Designing a minibinder against a ribosomal subunit interface protein

Target, a ribosomal subunit interface protein from Candidatus Kaiserbacteria (possibly a single domain of it): MNTFPSVNIKVTNFEQTSVIEELLGKRLKTLEKFLPDGETMLICEVELEKQTGQQTGRIFRAEINLQVGGTLLRSTATSERMEDAIEQAKNELKSELVRTSGKRQSMFRRGAKRIKDMLRFGGE

Starting binder: MSPRQRRRAEYYRKAMGLATTMMANAAEDIRNSGGEQRERYIRHYVEAEELFIEARNKLQAVLNE

Predicted starting complex, target first:
């Protein structure tokens, strides 16, 4: 079982408070069950930004970069509140973790079918 | 060896090679995964191994003709 790695946080035009750090930690912890067991290369970097030039609307951006072995997963979201941007970015990252497994299954099925066809029609 | 034997042997050797690649890929996926994902990749490895064995058996049969 893997635990979620320590998070490196970069903030831009935004105050990094203990409240935000606790929220981010709790949201990212929910992803632990989707992490590969025994992986030694787990690095997480998060960017939190209040975008300049806008006074209202979706001005808060959260970006989560998660290195899992040789794969880098990246999610980003903007919202009217930083808390919502964090939640949305976390949900997108979860989807990316799940999708990677599905891609490998599809590739496997295609390869297995090719071999089975070769064994059935072998050089006739 | 006849031309037909040669073609069939070639196809079965190629099938063995593809199965070997699939086993290697599954082994790496096993190392990089856990839980339900890892069990799926173990099943991939076992299935690829079965395909390798079947291809090897067919190759041996062609070579014994």

The binder's 65 residues form two helices joined by a loop. They lie along the target's helical stretch from Ser101 to Leu119, reaching its tail at Gly122 to Glu124 at one end and its loop around Asp37 at the other. Every structure and outcome here is a computed prediction, with no assay behind it. Each design is made from the best so far, the incumbent, and compared with it.

1. What happens when A19L and R31E are made in the starting binder's first helix? Result: The design scores about level with the start, which remains the incumbent. Binder Leu19 packs against target Ile115, which alanine only grazed, while Glu31 gives up arginine's faint contact with target Asp37. The extra nonpolar contact brings no net gain in this pairing.

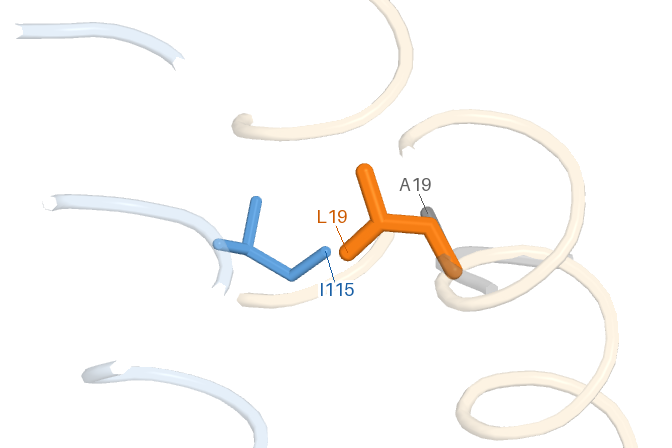
A19L beside target Ile115, with the old side chain gray, the new one orange and target residues blue. Here and below, any dashes link polar atoms that lie close in one sampled model; the text goes by what most predictions agree on, which may be fewer bonds.

2. How does the binder fare with R7N in the first helix and A48F in the second? Result: Computed binding is essentially unchanged, and neither substitution is kept. Binder position 7 has no lasting target contact either way. Ala48 only brushed target Phe108, whereas Phe48 covers Phe108, Gly111, Ala112 and Ile115. Binder Lys14 and Met22 lose some packing, which may offset the gain.

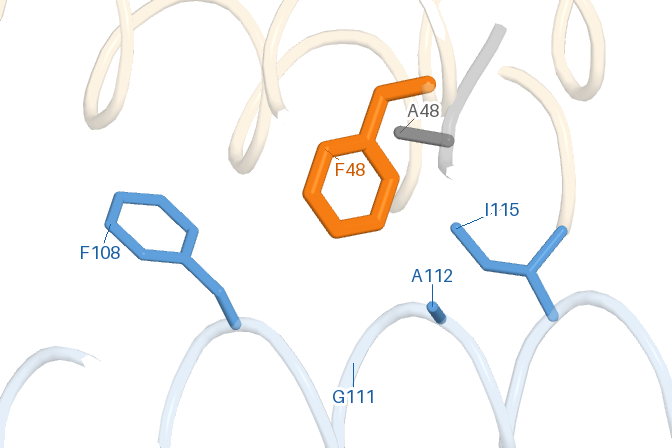
A48F with target Phe108, Gly111, Ala112 and Ile115.

3. What does Y11F do in the first helix? Result: The modelled interface holds steady, so the start stays in place. Binder Phe11 lies on target Gly122 and Gly123, as tyrosine did, and also reaches Met118. The hydroxyl made no hydrogen bond to the target here and appears dispensable.

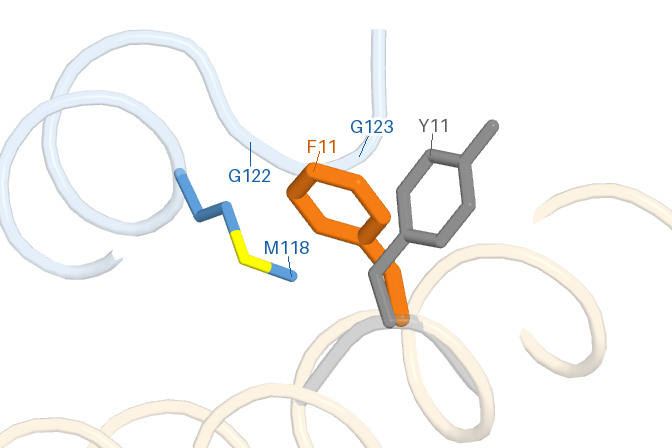
Y11F with target Met118, Gly122 and Gly123.

4. What follows from L18K and A55R, one in each helix? Result: The design scores far below the incumbent and is dropped. Binder Leu18 packed on target Arg114 and Ile115, and Ala55 on Leu119. The variant cannot be placed reliably, so its contacts are unknown. Long, positive side chains plausibly suit this greasy patch beside target Arg114 and Lys116 poorly, though either substitution could be responsible.

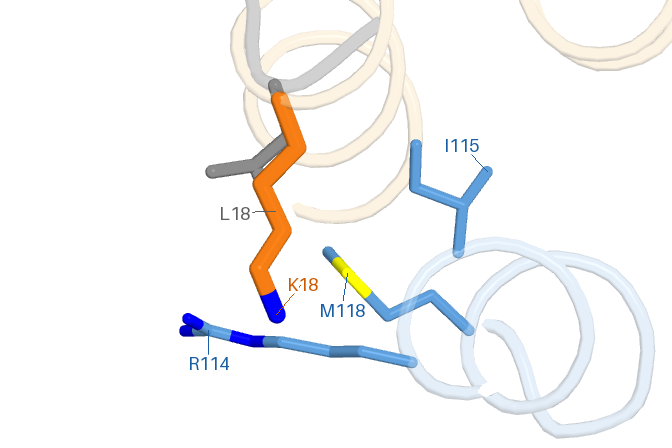
L18K laid onto the earlier design's pose, with target Arg114, Ile115 and Met118.

5. How do A15I in the first helix and A48Y in the second affect the binder? Result: Computed binding goes up, and this design becomes the incumbent. Binder Ile15 extends alanine's contact with target Met118 to Leu119. Tyr48 covers the same patch as Phe48 in design 2 and adds hydrogen bonds to the backbone of target Phe108 and Ala112. Binder Tyr11 also gains a hydrogen bond to the target Met118 backbone. Both fuller packing and polar anchoring may help, but the two substitutions cannot be credited separately.

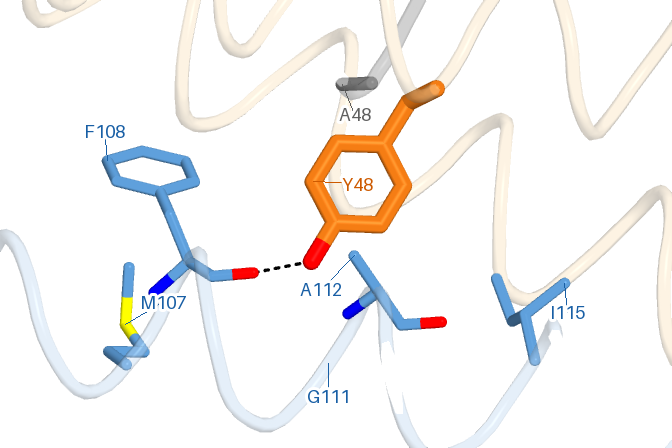
A48Y with target Met107, Phe108, Gly111, Ala112 and Ile115.

6. What is the effect of Y11F together with Y41F, in the second helix? Result: No clear difference emerges, and design 5 remains the incumbent. Binder Phe11 loses the hydrogen bond to target Met118 but keeps the packing and adds Gly123. Phe41 retains tyrosine's contacts with target Arg104 and Phe108 and adds Gln105. In this pose, the rings seem sufficient.

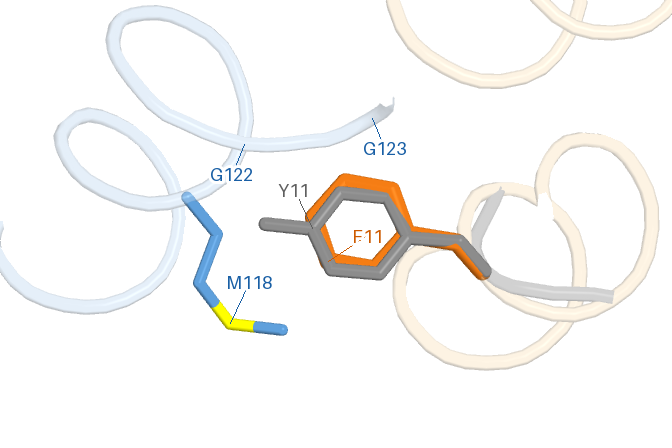
Y11F with target Met118, Gly122 and Gly123.

7. What comes of A19S with Q37F, near the beginning of the second helix? Result: The modelled interface improves, and both substitutions are carried forward. Binder Ser19, like alanine, hardly meets target Ile115. Gln37 made only glancing contacts, but Phe37 settles against target Phe34, Leu97, Val98 and Ser101, a mostly nonpolar cluster suited to a ring. The pose shifts, and binder Met22 and Asn25 leave target Phe108. Hydrogen bonds form from the backbones of binder Arg31, Gly34 and Gly35 to target Thr40, Phe34 and Lys33, respectively. The contacts point to Phe37 as the likelier contributor.

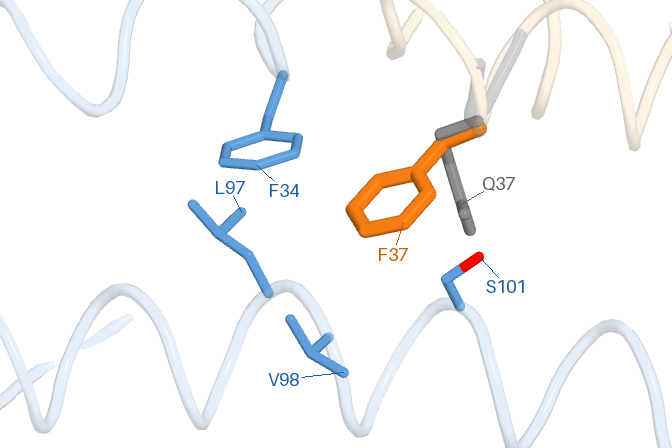
Q37F with target Phe34, Leu97, Val98 and Ser101.

8. What does N32Q do at the end of the first helix? Result: Computed binding goes down sharply, so design 7 stays the incumbent. Binder Asn32 lightly touched target Pro36, Thr40, Val68 and Gly69, while Gln32 grazes only Pro36. All three new hydrogen bonds around the binder's loop disappear. One extra methylene may be enough to disturb the fit of this turn.

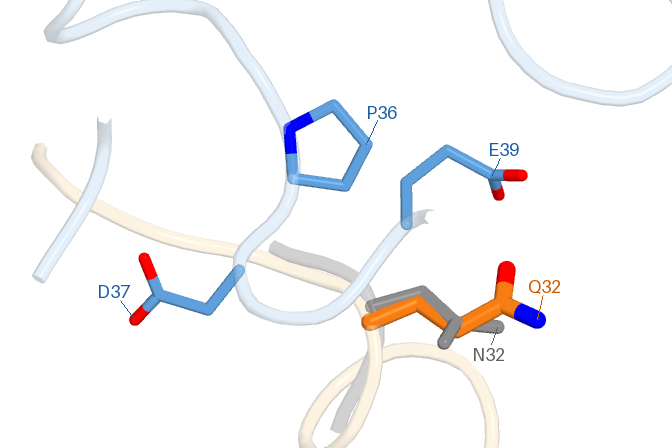
N32Q with target Pro36, Asp37 and Glu39.

9. How does Y41F fare alone on this incumbent? Result: It scores far lower and is set aside. Binder Tyr41 now hydrogen bonds to target Ser101 and packs on Ser101 and Arg104, whereas Phe41 keeps only Arg104. The binder's loop also trades its backbone bonds to target Lys33 and Phe34 for one to Leu35. The hydroxyl probably matters once it has a partner, which it lacked in the incumbent behind design 6.

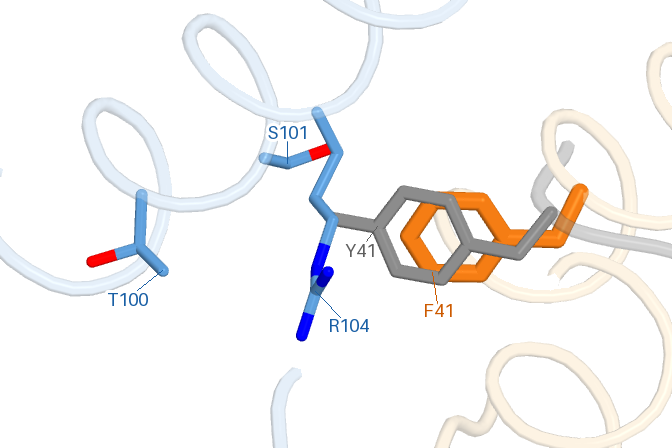
Y41F with target Thr100, Ser101 and Arg104.

10. What happens with L51T in the second helix? Result: The modelled interface deteriorates, and leucine is retained. Binder Leu51 spanned target Ala112, Ile115 and Lys116, while the shorter, more polar threonine touches Ile115 and Leu119. Farther away, binder Gly34 loses its bond to target Phe34. Threonine probably fills this nonpolar stretch less well, and it is also less favorable in a helix.

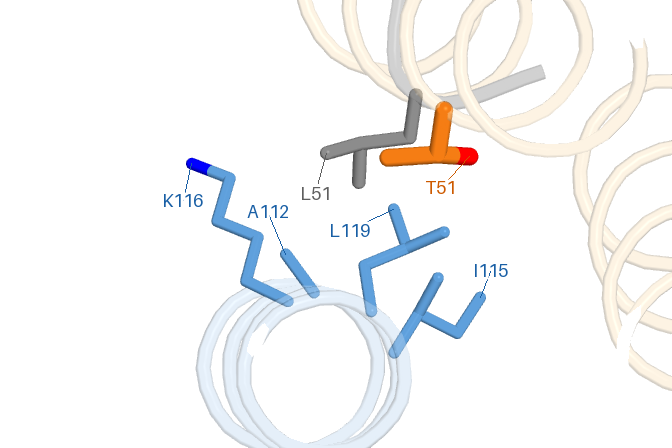
L51T with target Ala112, Ile115, Lys116 and Leu119.

11. What about S33V, in the loop, combined with Y41R? Result: This design scores below the incumbent and is not kept. The pose moves, taking binder position 33 from the fringe of target Phe34, Leu35 and Pro36 onto Arg99. Binder Arg41 replaces the hydrogen bond to target Ser101 with one to the Arg99 backbone, and sits near the like-charged Arg104. Backbone bonds from binder Arg31 and Gly34 are lost. Repulsion, a displaced loop or both could explain the decline.

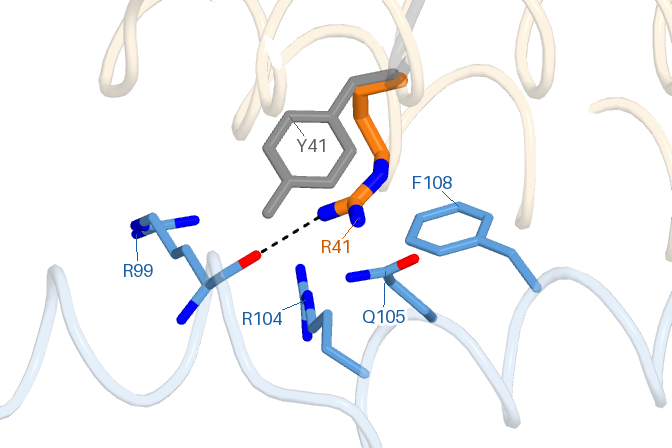
Y41R with target Arg99, Arg104, Gln105 and Phe108.

12. What does Y11F do when made alone in design 7? Result: Computed binding goes up, making this the incumbent. Binder Phe11 keeps its packing on target Met118, Gly122 and Gly123 and loses the hydrogen bond to Met118. Elsewhere, binder Met22, Asn25 and Ala26 close onto target Phe108, while a few contacts lapse, including binder Arg40's bond to target Ser101. The local contacts do not explain the gain. Since designs 3 and 6 showed none, it may depend on how the first helix settles in this pose.

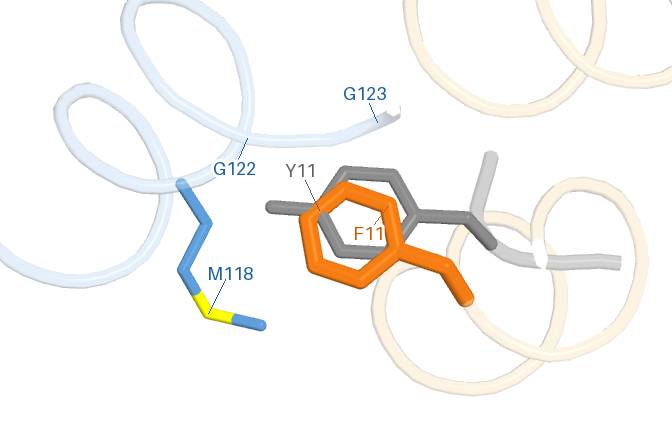
Y11F with target Met118, Gly122 and Gly123.

13. How does the loop respond to S33Y? Result: The modelled interface deteriorates greatly, and serine stays. Binder Tyr33 skims target Phe34, Leu35 and Pro36, as serine did, plus Asp37, Leu97 and Thr100, without packing firmly on any. Binder Asp29 shifts its packing from target Phe108 to Arg104. These changes hardly account for so large a drop, although design 11 also hints that the turn prefers a small residue.

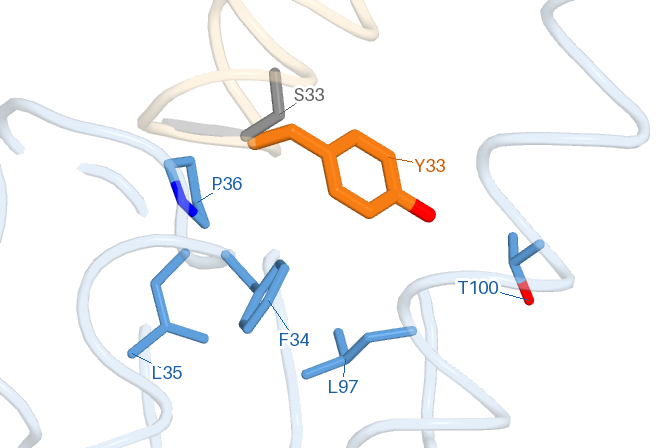
S33Y with target Phe34, Leu35, Pro36, Leu97 and Thr100.

14. What results from S19I with H44F, in the second helix? Result: The design scores on a par with the incumbent and does not replace it. Binder Ile19 packs on target Ile115, which serine only brushed. Phe44 gives up histidine's hydrogen bond to target Gln105 but packs on Gln105, Phe108 and Arg109, and binder Arg40 now bonds to Gln105. These gains may balance the loss.

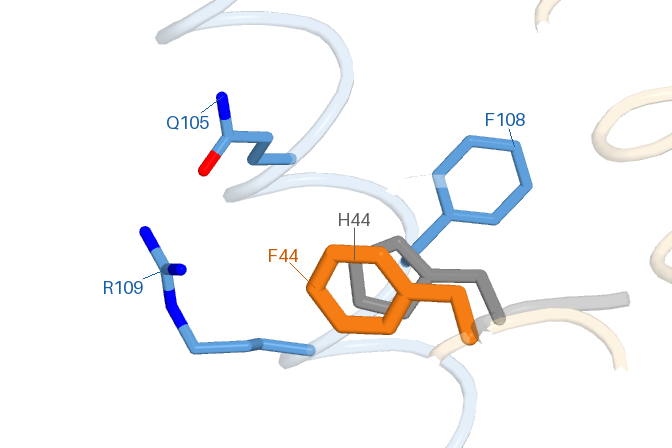
H44F with target Gln105, Phe108 and Arg109.

15. What is the effect of F37A? Result: Computed binding falls steeply, so phenylalanine is kept. Binder Phe37 packed on target Phe34, Val98 and Ser101, whereas Ala37 merely grazes target Asp37 and Glu39. The three hydrogen bonds around the binder's loop vanish, and binder Glu36 comes near the like-charged target Asp37. This single substitution supports the view that the ring anchors the loop end.

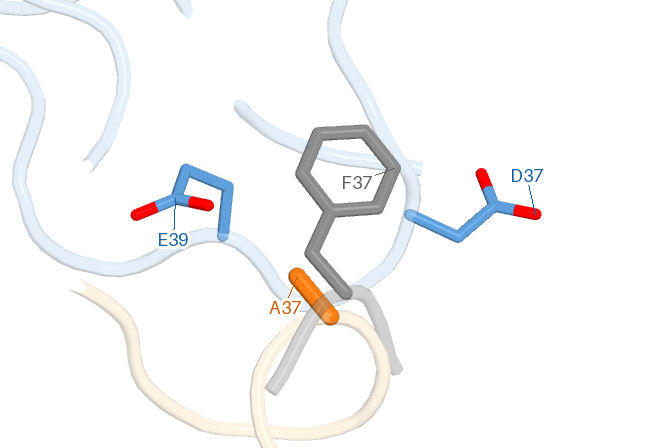
F37A with target Asp37 and Glu39.

16. How do N32A and L51F perform together? Result: They score far below the incumbent, and both are discarded. Binder Ala32 loses asparagine's light contacts, and the backbone bonds from binder Arg31 and Gly34 go too. Phe51 meets the same target residues as leucine: Ala112, Ile115 and Lys116. The resemblance to design 8 casts suspicion on position 32, though crowding by Phe51 cannot be excluded.

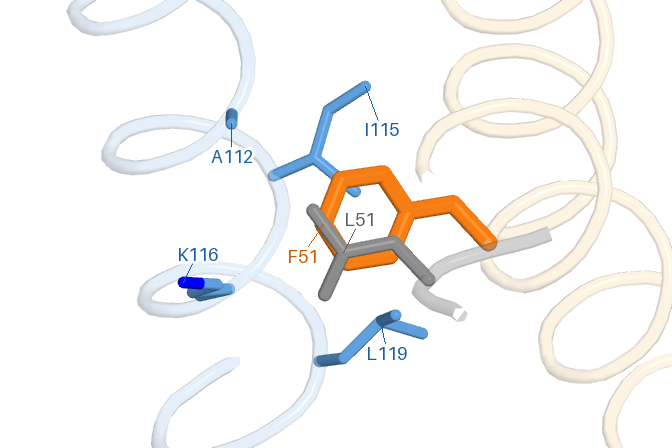
L51F with target Ala112, Ile115, Lys116 and Leu119.

17. What does H44L do? Result: The modelled interface deteriorates markedly, and histidine remains. Binder Leu44 still packs on target Phe108 but cannot hydrogen bond to Gln105, and the three bonds around the binder's loop are lost as well. Phe44 was tolerated alongside S19I, so the missing Gln105 bond is probably only part of the reason. A flat ring that reaches Gln105 may be what counts.

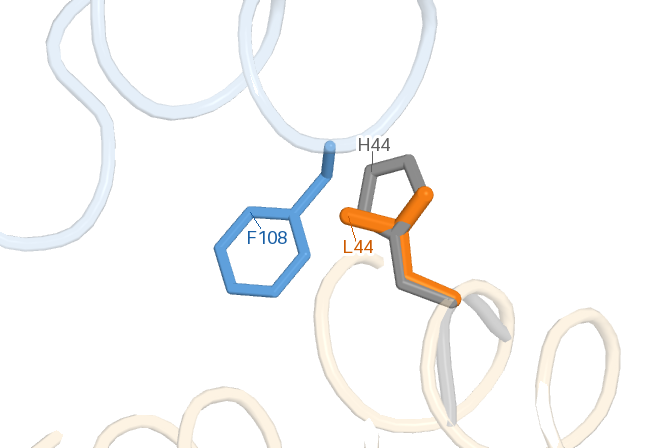
H44L with target Phe108.

The best design overall is design 12, which carries Y11F, A15I, A19S, Q37F and A48Y. It scores far above the start, and its interface is predicted with confidence.

Final binder: MSPRQRRRAEFYRKIMGLSTTMMANAAEDIRNSGGEFRERYIRHYVEYEELFIEARNKLQAVLNE

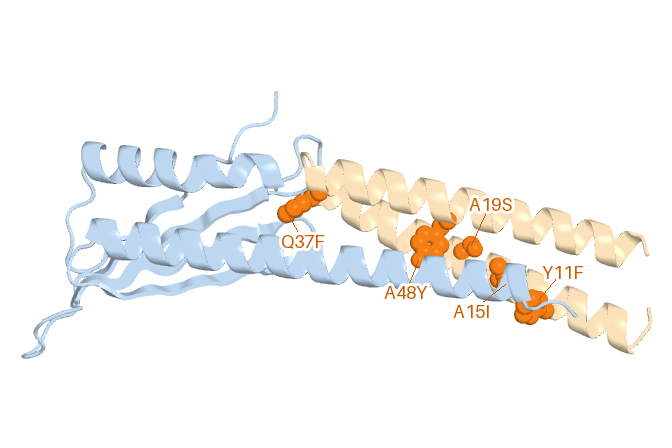
The final complex, with the target pale blue, the binder pale orange and the side chains that differ from the start as orange spheres.

Against this target, the predictions favor nonpolar coverage of the long helix and a closely fitted loop. Toward the target's tail, binder Phe11, Ile15 and Leu18 cover Met118, with Ile15 also reaching Leu119. In the middle, binder Tyr48 supplies a ring and hydrogen bonds around target Phe108 and Ala112, and Leu51 fits better than threonine beside Ile115. Tyr48 and Ile15 are supported only as a pair. Binder position 44 appears to need a ring near target Gln105, while position 19 tolerates varied side chains.

At the loop end, the predictions favor an aromatic ring at binder position 37 against target Phe34 and Val98, tyrosine at 41 to bond with target Ser101, and the original Asn32 and Ser33. Salt bridges from binder Asp29, Arg38 and Glu47 to target Arg104, Asp37 and Lys116, respectively, persist but were never tested by substitution. The changes to avoid are shrinking binder Phe37, removing the Tyr41 hydroxyl in this pose, placing leucine at 44 and enlarging the residues at 32 or 33. Positive charges at 18, 55 and 41 are also suspect, though each was tried only in combination.